Changing a minibinder against a Streptomyces oxidoreductase

The starting design is a helical minibinder of 91 residues. It rests against a nitroreductase family deazaflavin-dependent oxidoreductase from an unclassified Streptomyces, possibly just one domain of that protein. All structures and effects on binding here come from computation, not measurement.

Target: MADTKRKPGTPGAFSRWMQKKMNDRMIRKVRNGKAQFMGMEVLLLNTVGKRSGQPRVTPVAWFGDGNDAWLSIASGGGTQHPDWYTNLMANPERATVELPGRGAVKIKPHRLDGAEREEAWKLISTLQPRIAKYQSKSEREYPIVKLTPQ

Starting binder: MSEEFRRFRALLSKVANDPEKYAGELDRAFRENPEYIDMLKEILGAEVYAEALEKLKGAGFSTAEALRVIAVTMHAALKQTFREAQGFDPD

A model of the two together, with the target as the first chain:
């Protein structure tokens, strides 16, 4: 059988391979104490997939409010909430976080509302001003989740 | 983040949006700015960079074509990861 080979394009198998390799590298860097990604502080959020039940590790930006907690905003995912938020809220008891130089820390997620959300929004949008522009273009109000160590 | 890194990312964004118009500019940038190759290696890691180059050259891409594919693919992967982590495009 003749092997008719075309040069790979940008999408497809090569892109998926590279995304996986870059995610694996980021996870390793956080575990080794290097938790900056493009000007953001990130943690690793460990969840189980809502549908698959399989473990998921997601680098997620976080913000501190001066308390023993991590704030994250579920702004990705277009018109739907990002998978990490959906997975987290579906099985919150299965969730942990990892920060530089720490093992897994069990957390309790709390989606903020009312005045508490308003204060978190002010903090986040001050530290990352572009988030306000993204929110203004979105029909979906981004959830803000407070992650508290248990 | 250095000014050179911001310029490199801006160029990658142009290439991603209009590859026919800007591919030559990216090729020239790699020839004239060896630090852009160092940036690829830093972002991807030297081992991933080398493996990506080997895969593309084994598939028949020239070195210049391979660097272009690597850079544009890396740019797209960074945008996807950044959007998942924070929910807006990086500048």
């Amino acid at each position: 059988m003749a092997d008719t080979k075309r040069k790979p394009g940008t999408p497809g198998a090569f892109s998926r391979w590279m995304q996986k390799k870059m995610n694996d590298r980021m996870i390793r860097k956080v575990r080794n104490g290097k938790a900056q990604f493009m000007g953001m502080e990130v943690l690793l959020l460990n969840t189980v997939g809502k549908r698959s039940g399989q473990p998921r590790v997601t680098p997620v930006a976080w913000f501190g409010d001066g308390n023993d907690a991590w704030l994250s905003i579920a702004s990705g995912g277009g018109t739907q909430h990002p998978d990490w938020y959906t997975n987290l809220m579906a099985n919150p008891e299965r969730a942990t976080v990892e920060l530089p130089g720490r093992g897994a820390v069990k957390i309790k997620p709390h989606r903020l509302d009312g005045a508490e959300r308003e204060e978190a929004w002010k903090l986040i949008s001050t530290l990352q001003p572009r988030i306000a522009k993204y929110q203004s273009k979105s029909e979906r109000e981004y959830p803000i989740v407070k992650l508290t160590p248990q | 983040m250095s000014e050179e890194f911001r310029r490199f990312r801006a160029l990658l964004s142009k290439v991603a949006n209009d590859p026919e118009k800007y591919a030559g500019e990216l090729d020239r940038a790699f020839r004239e700015n060896p630090e852009y190759i160092d940036m690829l290696k830093e972002i991807l890691g030297a081992e991933v960079y080398a493996e990506a180059l080997e895969k593309l050259k084994g598939a028949g891409f020239s070195t210049a074509e391979a660097l272009r594919v690597i850079a544009v693919t890396m740019h797209a992967a960074l945008k996807q990861t950044f959007r998942e982590a924070q929910g807006f495009d990086p500048d």

The binder's third, fourth and fifth helices cradle a target helix running from Phe14 to Met26. The end of the fifth helix meets the target's Phe37, Met38 and Met40, and the tail reaches its Arg130 and Tyr134. Below, changed residues belong to the binder and the residues they contact to the target.

1. What does p.Phe61Leu/p.Thr73Asp do? Phe61 has no steady contact, while Thr73 lies against Phe14, Ser15 and Met18. The pair is predicted to be neutral, so the starting design stays. Leu61 makes no steady contact either, and Asp73 keeps the threonine's neighbours, suggesting that this site can accommodate a charge.

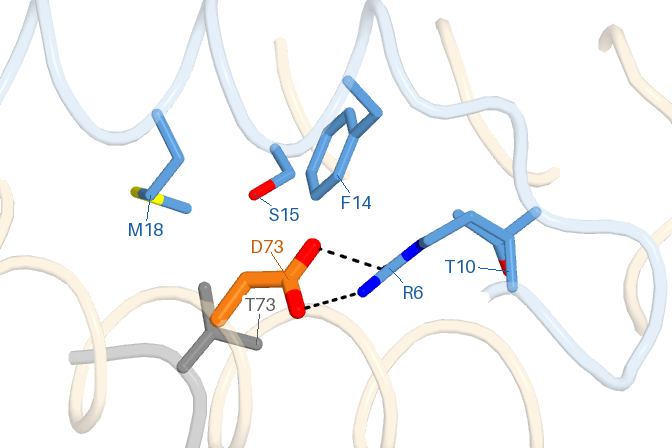
The p.Thr73Asp change near Phe14, Ser15 and Met18, with the old side chain gray, the new one orange and target residues blue. In every panel, a dashed line is a polar contact in that particular model; a bond that most other predictions lack is treated as absent in the text.

2. How does p.Leu56Gln/p.Arg83Ser compare? Leu56 touches Phe14, and Arg83 only grazes Gly76. Predicted affinity holds about level, and neither change is kept. The binder shifts, but Gln56 still meets Phe14 and Ser83 brushes Gly76 and the target's Trp84. Neither original side chain seems essential.

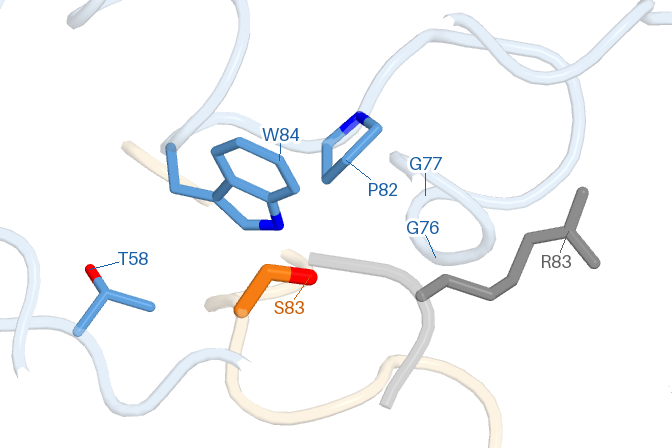
The p.Arg83Ser change near the target's Gly76 and Trp84, with the old binder laid onto the new pose.

3. What follows from p.Arg9Leu/p.Val72Leu? Arg9 leans on Met38, whereas Val72 has no steady partner. By the model, the variant is about as likely to bind, and it is set aside. Leu9 hardly reaches Met38, and Leu72 finds no steady partner. The binder's Thr81 loses its hydrogen bonds to Gln19 and Asn23, hinting that they contribute little.

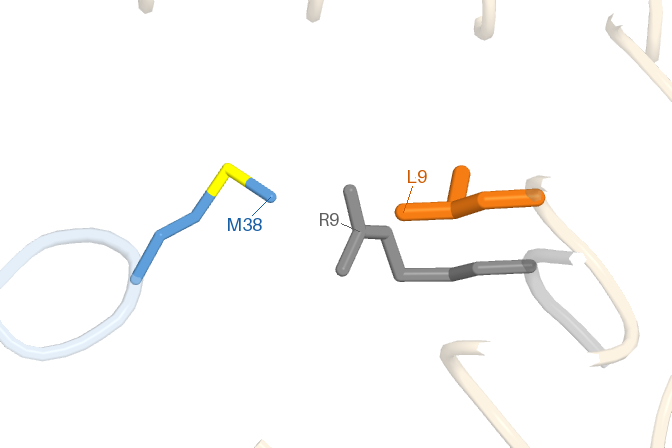
The p.Arg9Leu change beside Met38.

4. How does p.Ala77Pro/p.Ala85Val fare? Ala77 sits against Gln19 and Met22, and Ala85 forms a backbone hydrogen bond with the target's Ala61. The variant underperforms in silico and is dropped. Pro77 keeps the same neighbours, while Val85 meets Phe37, Val42 and Pro59 but loses the backbone bond. That loss may be costly, as may a proline, which cannot donate a helical hydrogen bond.

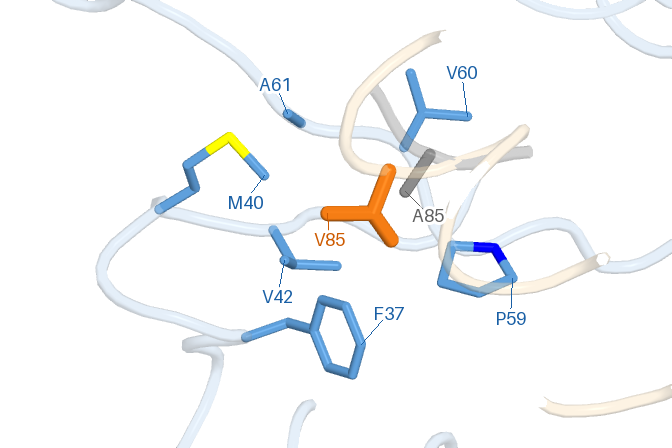
The p.Ala85Val change among the target's Phe37, Val42, Pro59 and Ala61.

5. What is the effect of p.Ile43Thr/p.Thr81Leu? Ile43 bonds to Arg25 through its backbone, and Thr81 hydrogen-bonds to Gln19 and Asn23 while touching Met26 and Phe37. Predicted affinity increases, making this the best design so far, and both changes carry forward. Thr43 retains the backbone bond. Leu81 gives up the hydrogen bonds and nestles among Met22, Asn23, Met26 and Phe37. This mostly greasy hollow plausibly prefers leucine, though the two changes are not tested apart.

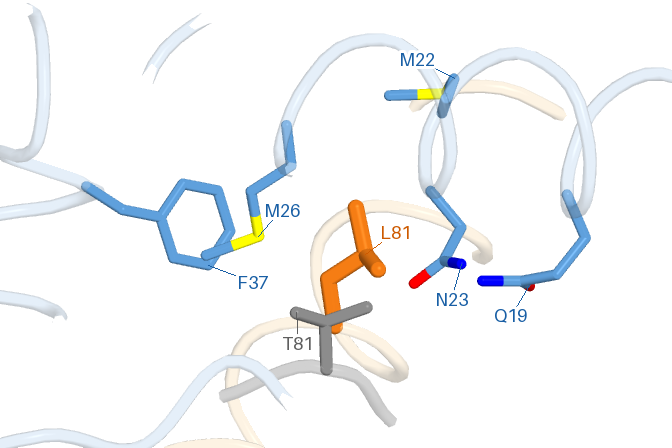
The p.Thr81Leu change among Gln19, Met22, Asn23, Met26 and Phe37.

6. Where does p.Leu56Met/p.Gln86Asn lead? Leu56 contacts Phe14, and Gln86 lies against Met40 with a backbone hydrogen bond to Ser75. The changes are predicted to be neutral and are not retained. Both replacements reproduce the old contacts, probably because each resembles its predecessor and a backbone bond needs no particular side chain.

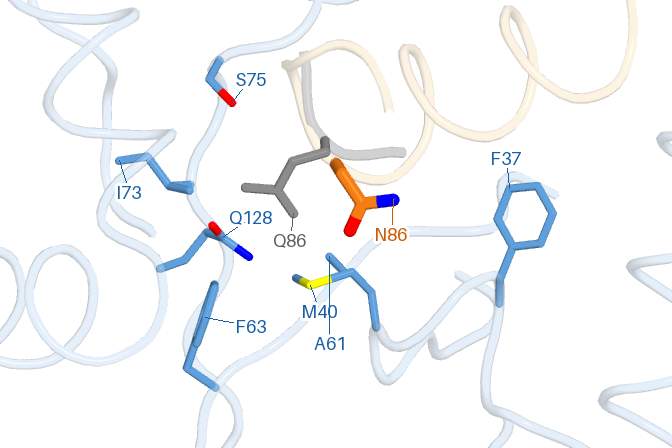
The p.Gln86Asn change near Met40, Ser75 and Gln128.

7. What happens with p.Met74Phe/p.Leu81Phe? Met74 touches Met22, and Leu81 occupies the hollow lined by Met22, Asn23, Met26 and Phe37. Predicted affinity falls, and the pair is discarded. The binder moves: Phe74 still reaches Met22, but Phe81 now lies against Met26 and Met40. The rigid rings may be too bulky for the original fit.

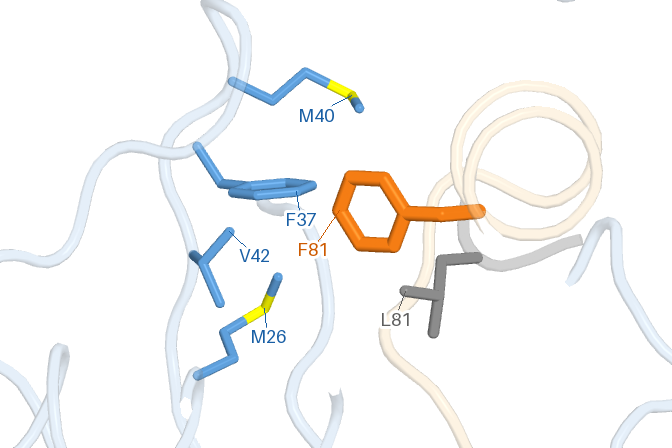
The p.Leu81Phe change near Met26, Phe37 and Met40, with the old binder laid onto the new pose.

8. What does the model make of p.Lys55Phe/p.Phe88Gln? Lys55 lies along Phe14 and Trp17, while Phe88 is surrounded by Gln128, Arg130, Ile131 and Tyr134. The variant is less likely to bind, by the model, and goes no further. Phe55 leaves Trp17 to meet Lys7, Pro8 and Phe14, and Gln88 retains only Tyr134. Losing the ring that anchors the tail is a likely cause, although position 55 may contribute.

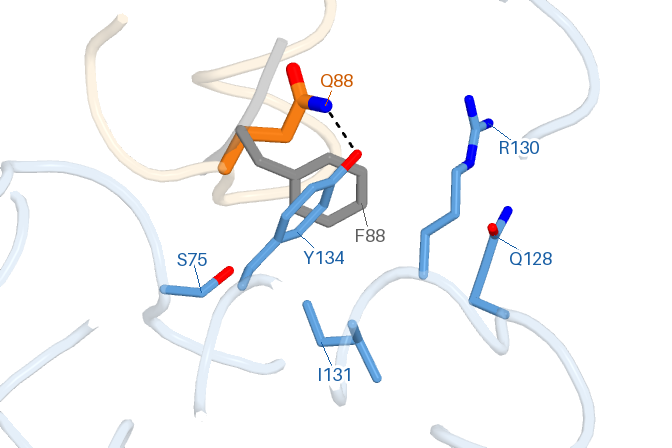
The p.Phe88Gln change near Gln128, Arg130, Ile131 and Tyr134.

9. How does p.Leu44Val/p.Thr73Ile perform? Leu44 rests on Met18 and Met22, and Thr73 on Phe14, Ser15 and Met18. The combination is predicted to be deleterious and is left behind. Both new residues keep these partners, but the binder's Leu78 and Leu81 lose Met22. The shorter valine or the larger isoleucine may disturb how the helices settle around that methionine.

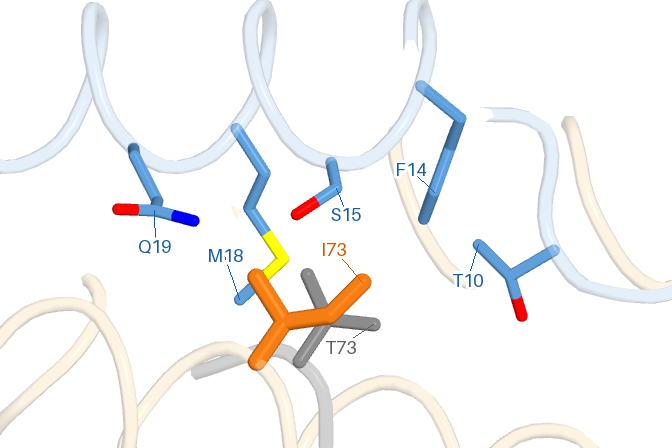
The p.Thr73Ile change beside Phe14, Ser15 and Met18.

10. What comes of p.Leu81Ile/p.Phe82His? Leu81 contacts Met22, Asn23, Met26 and Phe37, and Phe82 contacts Phe37, Met38 and Met40. Predicted affinity is essentially unchanged, so the best design so far stands. Ile81 loses only Met26, and His82 keeps the phenylalanine's partners. A similar aliphatic side chain and another flat ring appear to be adequate substitutes.

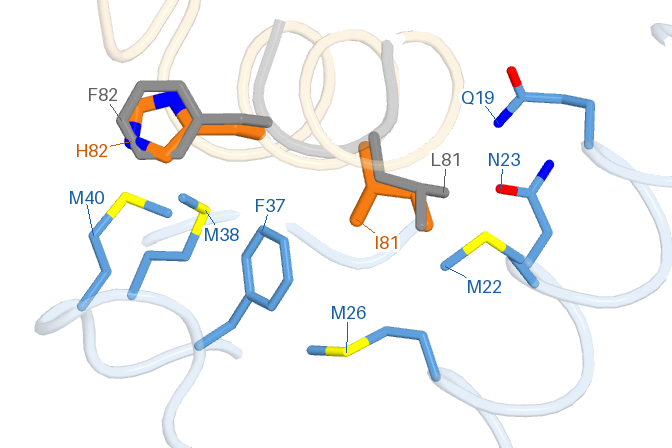
The p.Leu81Ile/p.Phe82His changes near Met22, Asn23, Met26, Phe37, Met38 and Met40.

11. What does p.Gln80Arg/p.Phe82Tyr bring? Gln80 touches Gln19, and Phe82 sits against Phe37, Met38 and Met40. This variant outperforms the best design so far in silico and replaces it. Arg80 adds a hydrogen bond to Gln19, Tyr82 preserves the ring's contacts, and the binder's Ala85 gains Val60. The new bond or a subtly better seating of the ring could explain the gain.

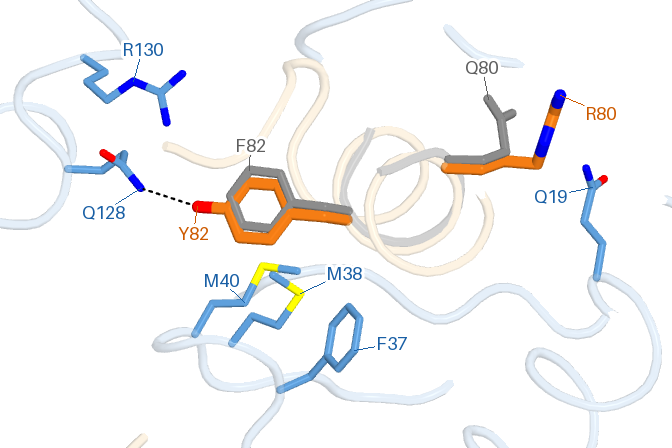
The p.Gln80Arg/p.Phe82Tyr changes near Gln19, Phe37, Met38 and Met40.

12. How is p.Leu44Arg/p.Glu51Asp received? Leu44 covers Met18 and Met22, and Glu51 touches Trp17. Predicted affinity decreases sharply, and both changes are rejected. Asp51 keeps Trp17 and gains a salt bridge to Lys21, but Arg44 abandons the methionines and merely skims Arg25. The backbone bonds from the binder's Glu42 and Thr43 to Arg25 vanish too. Putting a charge in place of a hydrophobic contact, near a like charge, probably outweighs the new bridge.

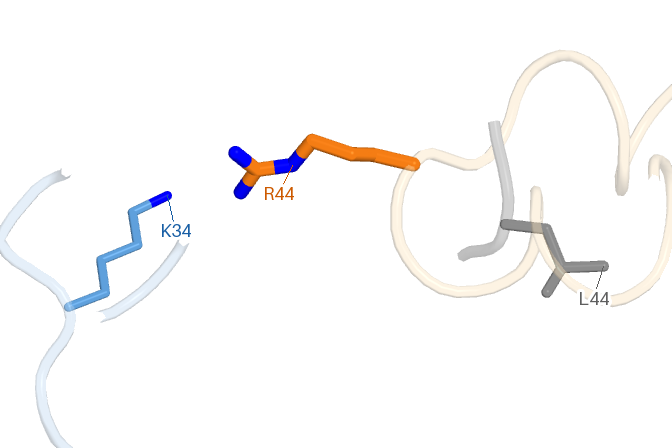
The p.Leu44Arg change with the target's Lys34, the old binder laid onto the new pose.

13. What results from p.Ala52Ser/p.Thr73Lys? Ala52 meets Phe14 and Trp17, and Thr73 meets Phe14, Ser15 and Met18. The predicted effect is neutral, and the pair is not adopted. Ser52 loses Trp17 and Lys73 loses Met18, with no evident penalty. Position 73 has now accepted either charge, perhaps because a polar tip can reach solvent.

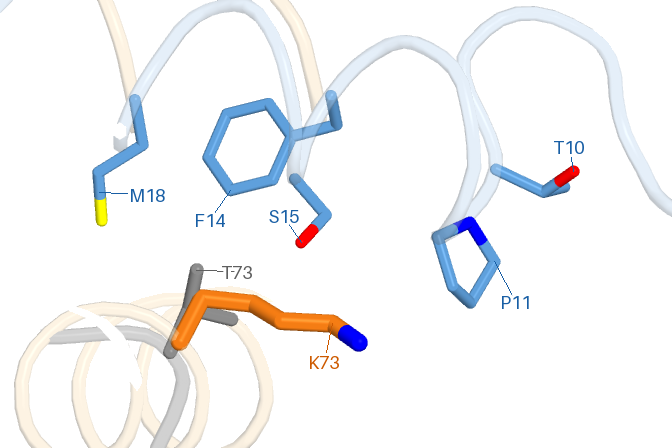
The p.Thr73Lys change near Phe14, Ser15 and Met18.

14. How does p.Arg80Leu/p.Tyr82Asn turn out? Arg80 hydrogen-bonds to Gln19, and Tyr82 spans Phe37, Met38 and Met40. By the model, the variant is far less likely to bind, and it is abandoned. Leu80 touches Gln19 without bonding, and Asn82 reaches only Phe37. A small polar side chain probably leaves the methionines poorly covered, though the lost bond may add to the cost.

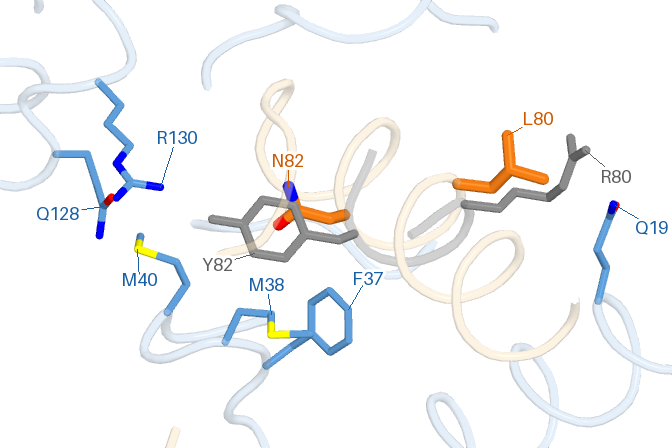
The p.Arg80Leu/p.Tyr82Asn changes near Gln19, Phe37, Met38 and Met40.

15. What about p.Tyr82Trp/p.Glu84Ala? Tyr82 contacts Phe37, Met38 and Met40, while Glu84 now only brushes Pro59. The pair is predicted to be strongly deleterious, leaving the best design so far in place. Ala84 stays just as marginal, but Trp82 loses Phe37, and the binder's Arg9 and Leu78 lose Met38. The double ring seems too large for this site, although the alanine's role is not isolated.

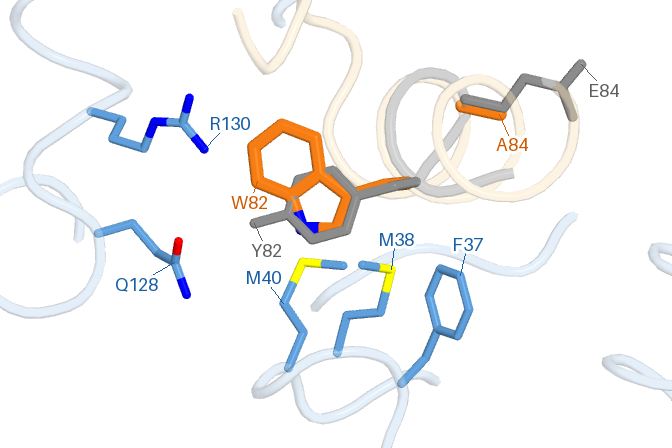
The p.Tyr82Trp/p.Glu84Ala changes, with the target's Phe37, Met38 and Met40.

16. What does p.Ala77Asn/p.Gln86Leu yield? Ala77 lies against Gln19 and Met22, and Gln86 touches Met40 while its backbone bonds to Ser75. Predicted affinity rises, and both changes are kept. Asn77 has the alanine's partners. Leu86 preserves the glutamine's contacts and adds the target's Ala61 and Gln128, so fuller nonpolar packing is a plausible reason. The binder's Arg80 loses its hydrogen bond to Gln19, which suggests that bond is dispensable.

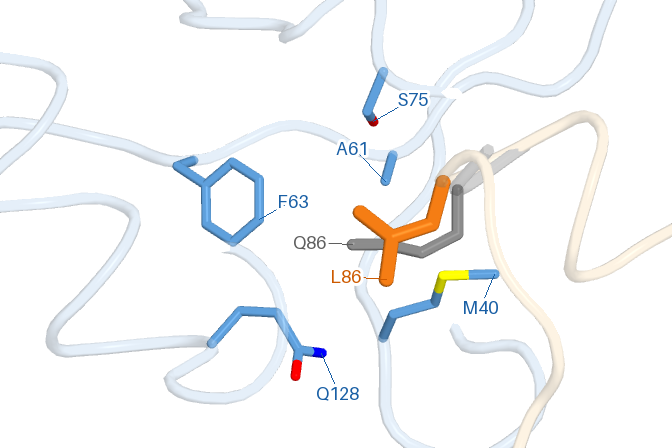
The p.Gln86Leu change among the target's Met40, Ala61, Ser75 and Gln128.

The best design overall carries p.Ile43Thr/p.Ala77Asn/p.Gln80Arg/p.Thr81Leu/p.Phe82Tyr/p.Gln86Leu. It far outperforms the starting design in silico, and its interface is predicted with confidence.

Final binder: MSEEFRRFRALLSKVANDPEKYAGELDRAFRENPEYIDMLKETLGAEVYAEALEKLKGAGFSTAEALRVIAVTMHANLKRLYREALGFDPD

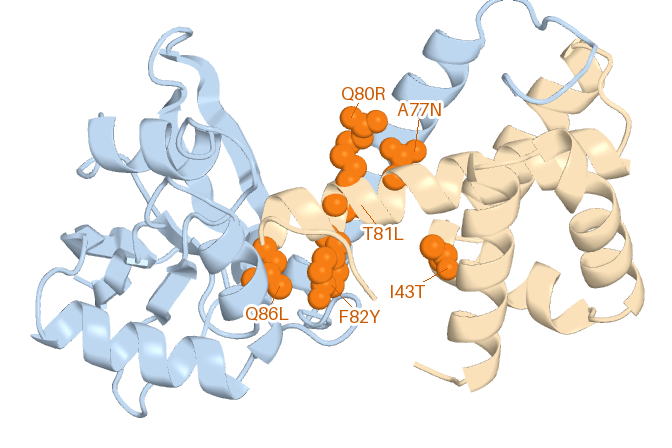
The final complex, with the target pale blue, the binder pale orange and side chains that differ from the start as orange spheres.

What does this target want from a binder? The predictions favor well-fitted, largely hydrophobic side chains over its methionine-rich surface, though paired changes make each individual preference an inference. That means leucine at binder position 44 against Met18 and Met22, and leucine or isoleucine at 81 beside Met22 and Phe37. Position 82 suits a single aromatic ring across Phe37, Met38 and Met40, with tyrosine in the best design. Leucine at 86 fits against Met40 and Ala61, and phenylalanine at 88 beside Ile131 and Tyr134.

The predictions also favor keeping the backbone hydrogen bonds to the target's Arg25, Ala61 and Ser75. Binder positions 9, 56 and 83 appear forgiving, and 73 tolerates either charge. The changes to avoid are those found in variants predicted to bind less well, especially arginine or valine at 44, phenylalanine at 81, asparagine or tryptophan at 82, glutamine at 88, and proline at 77 together with valine at 85.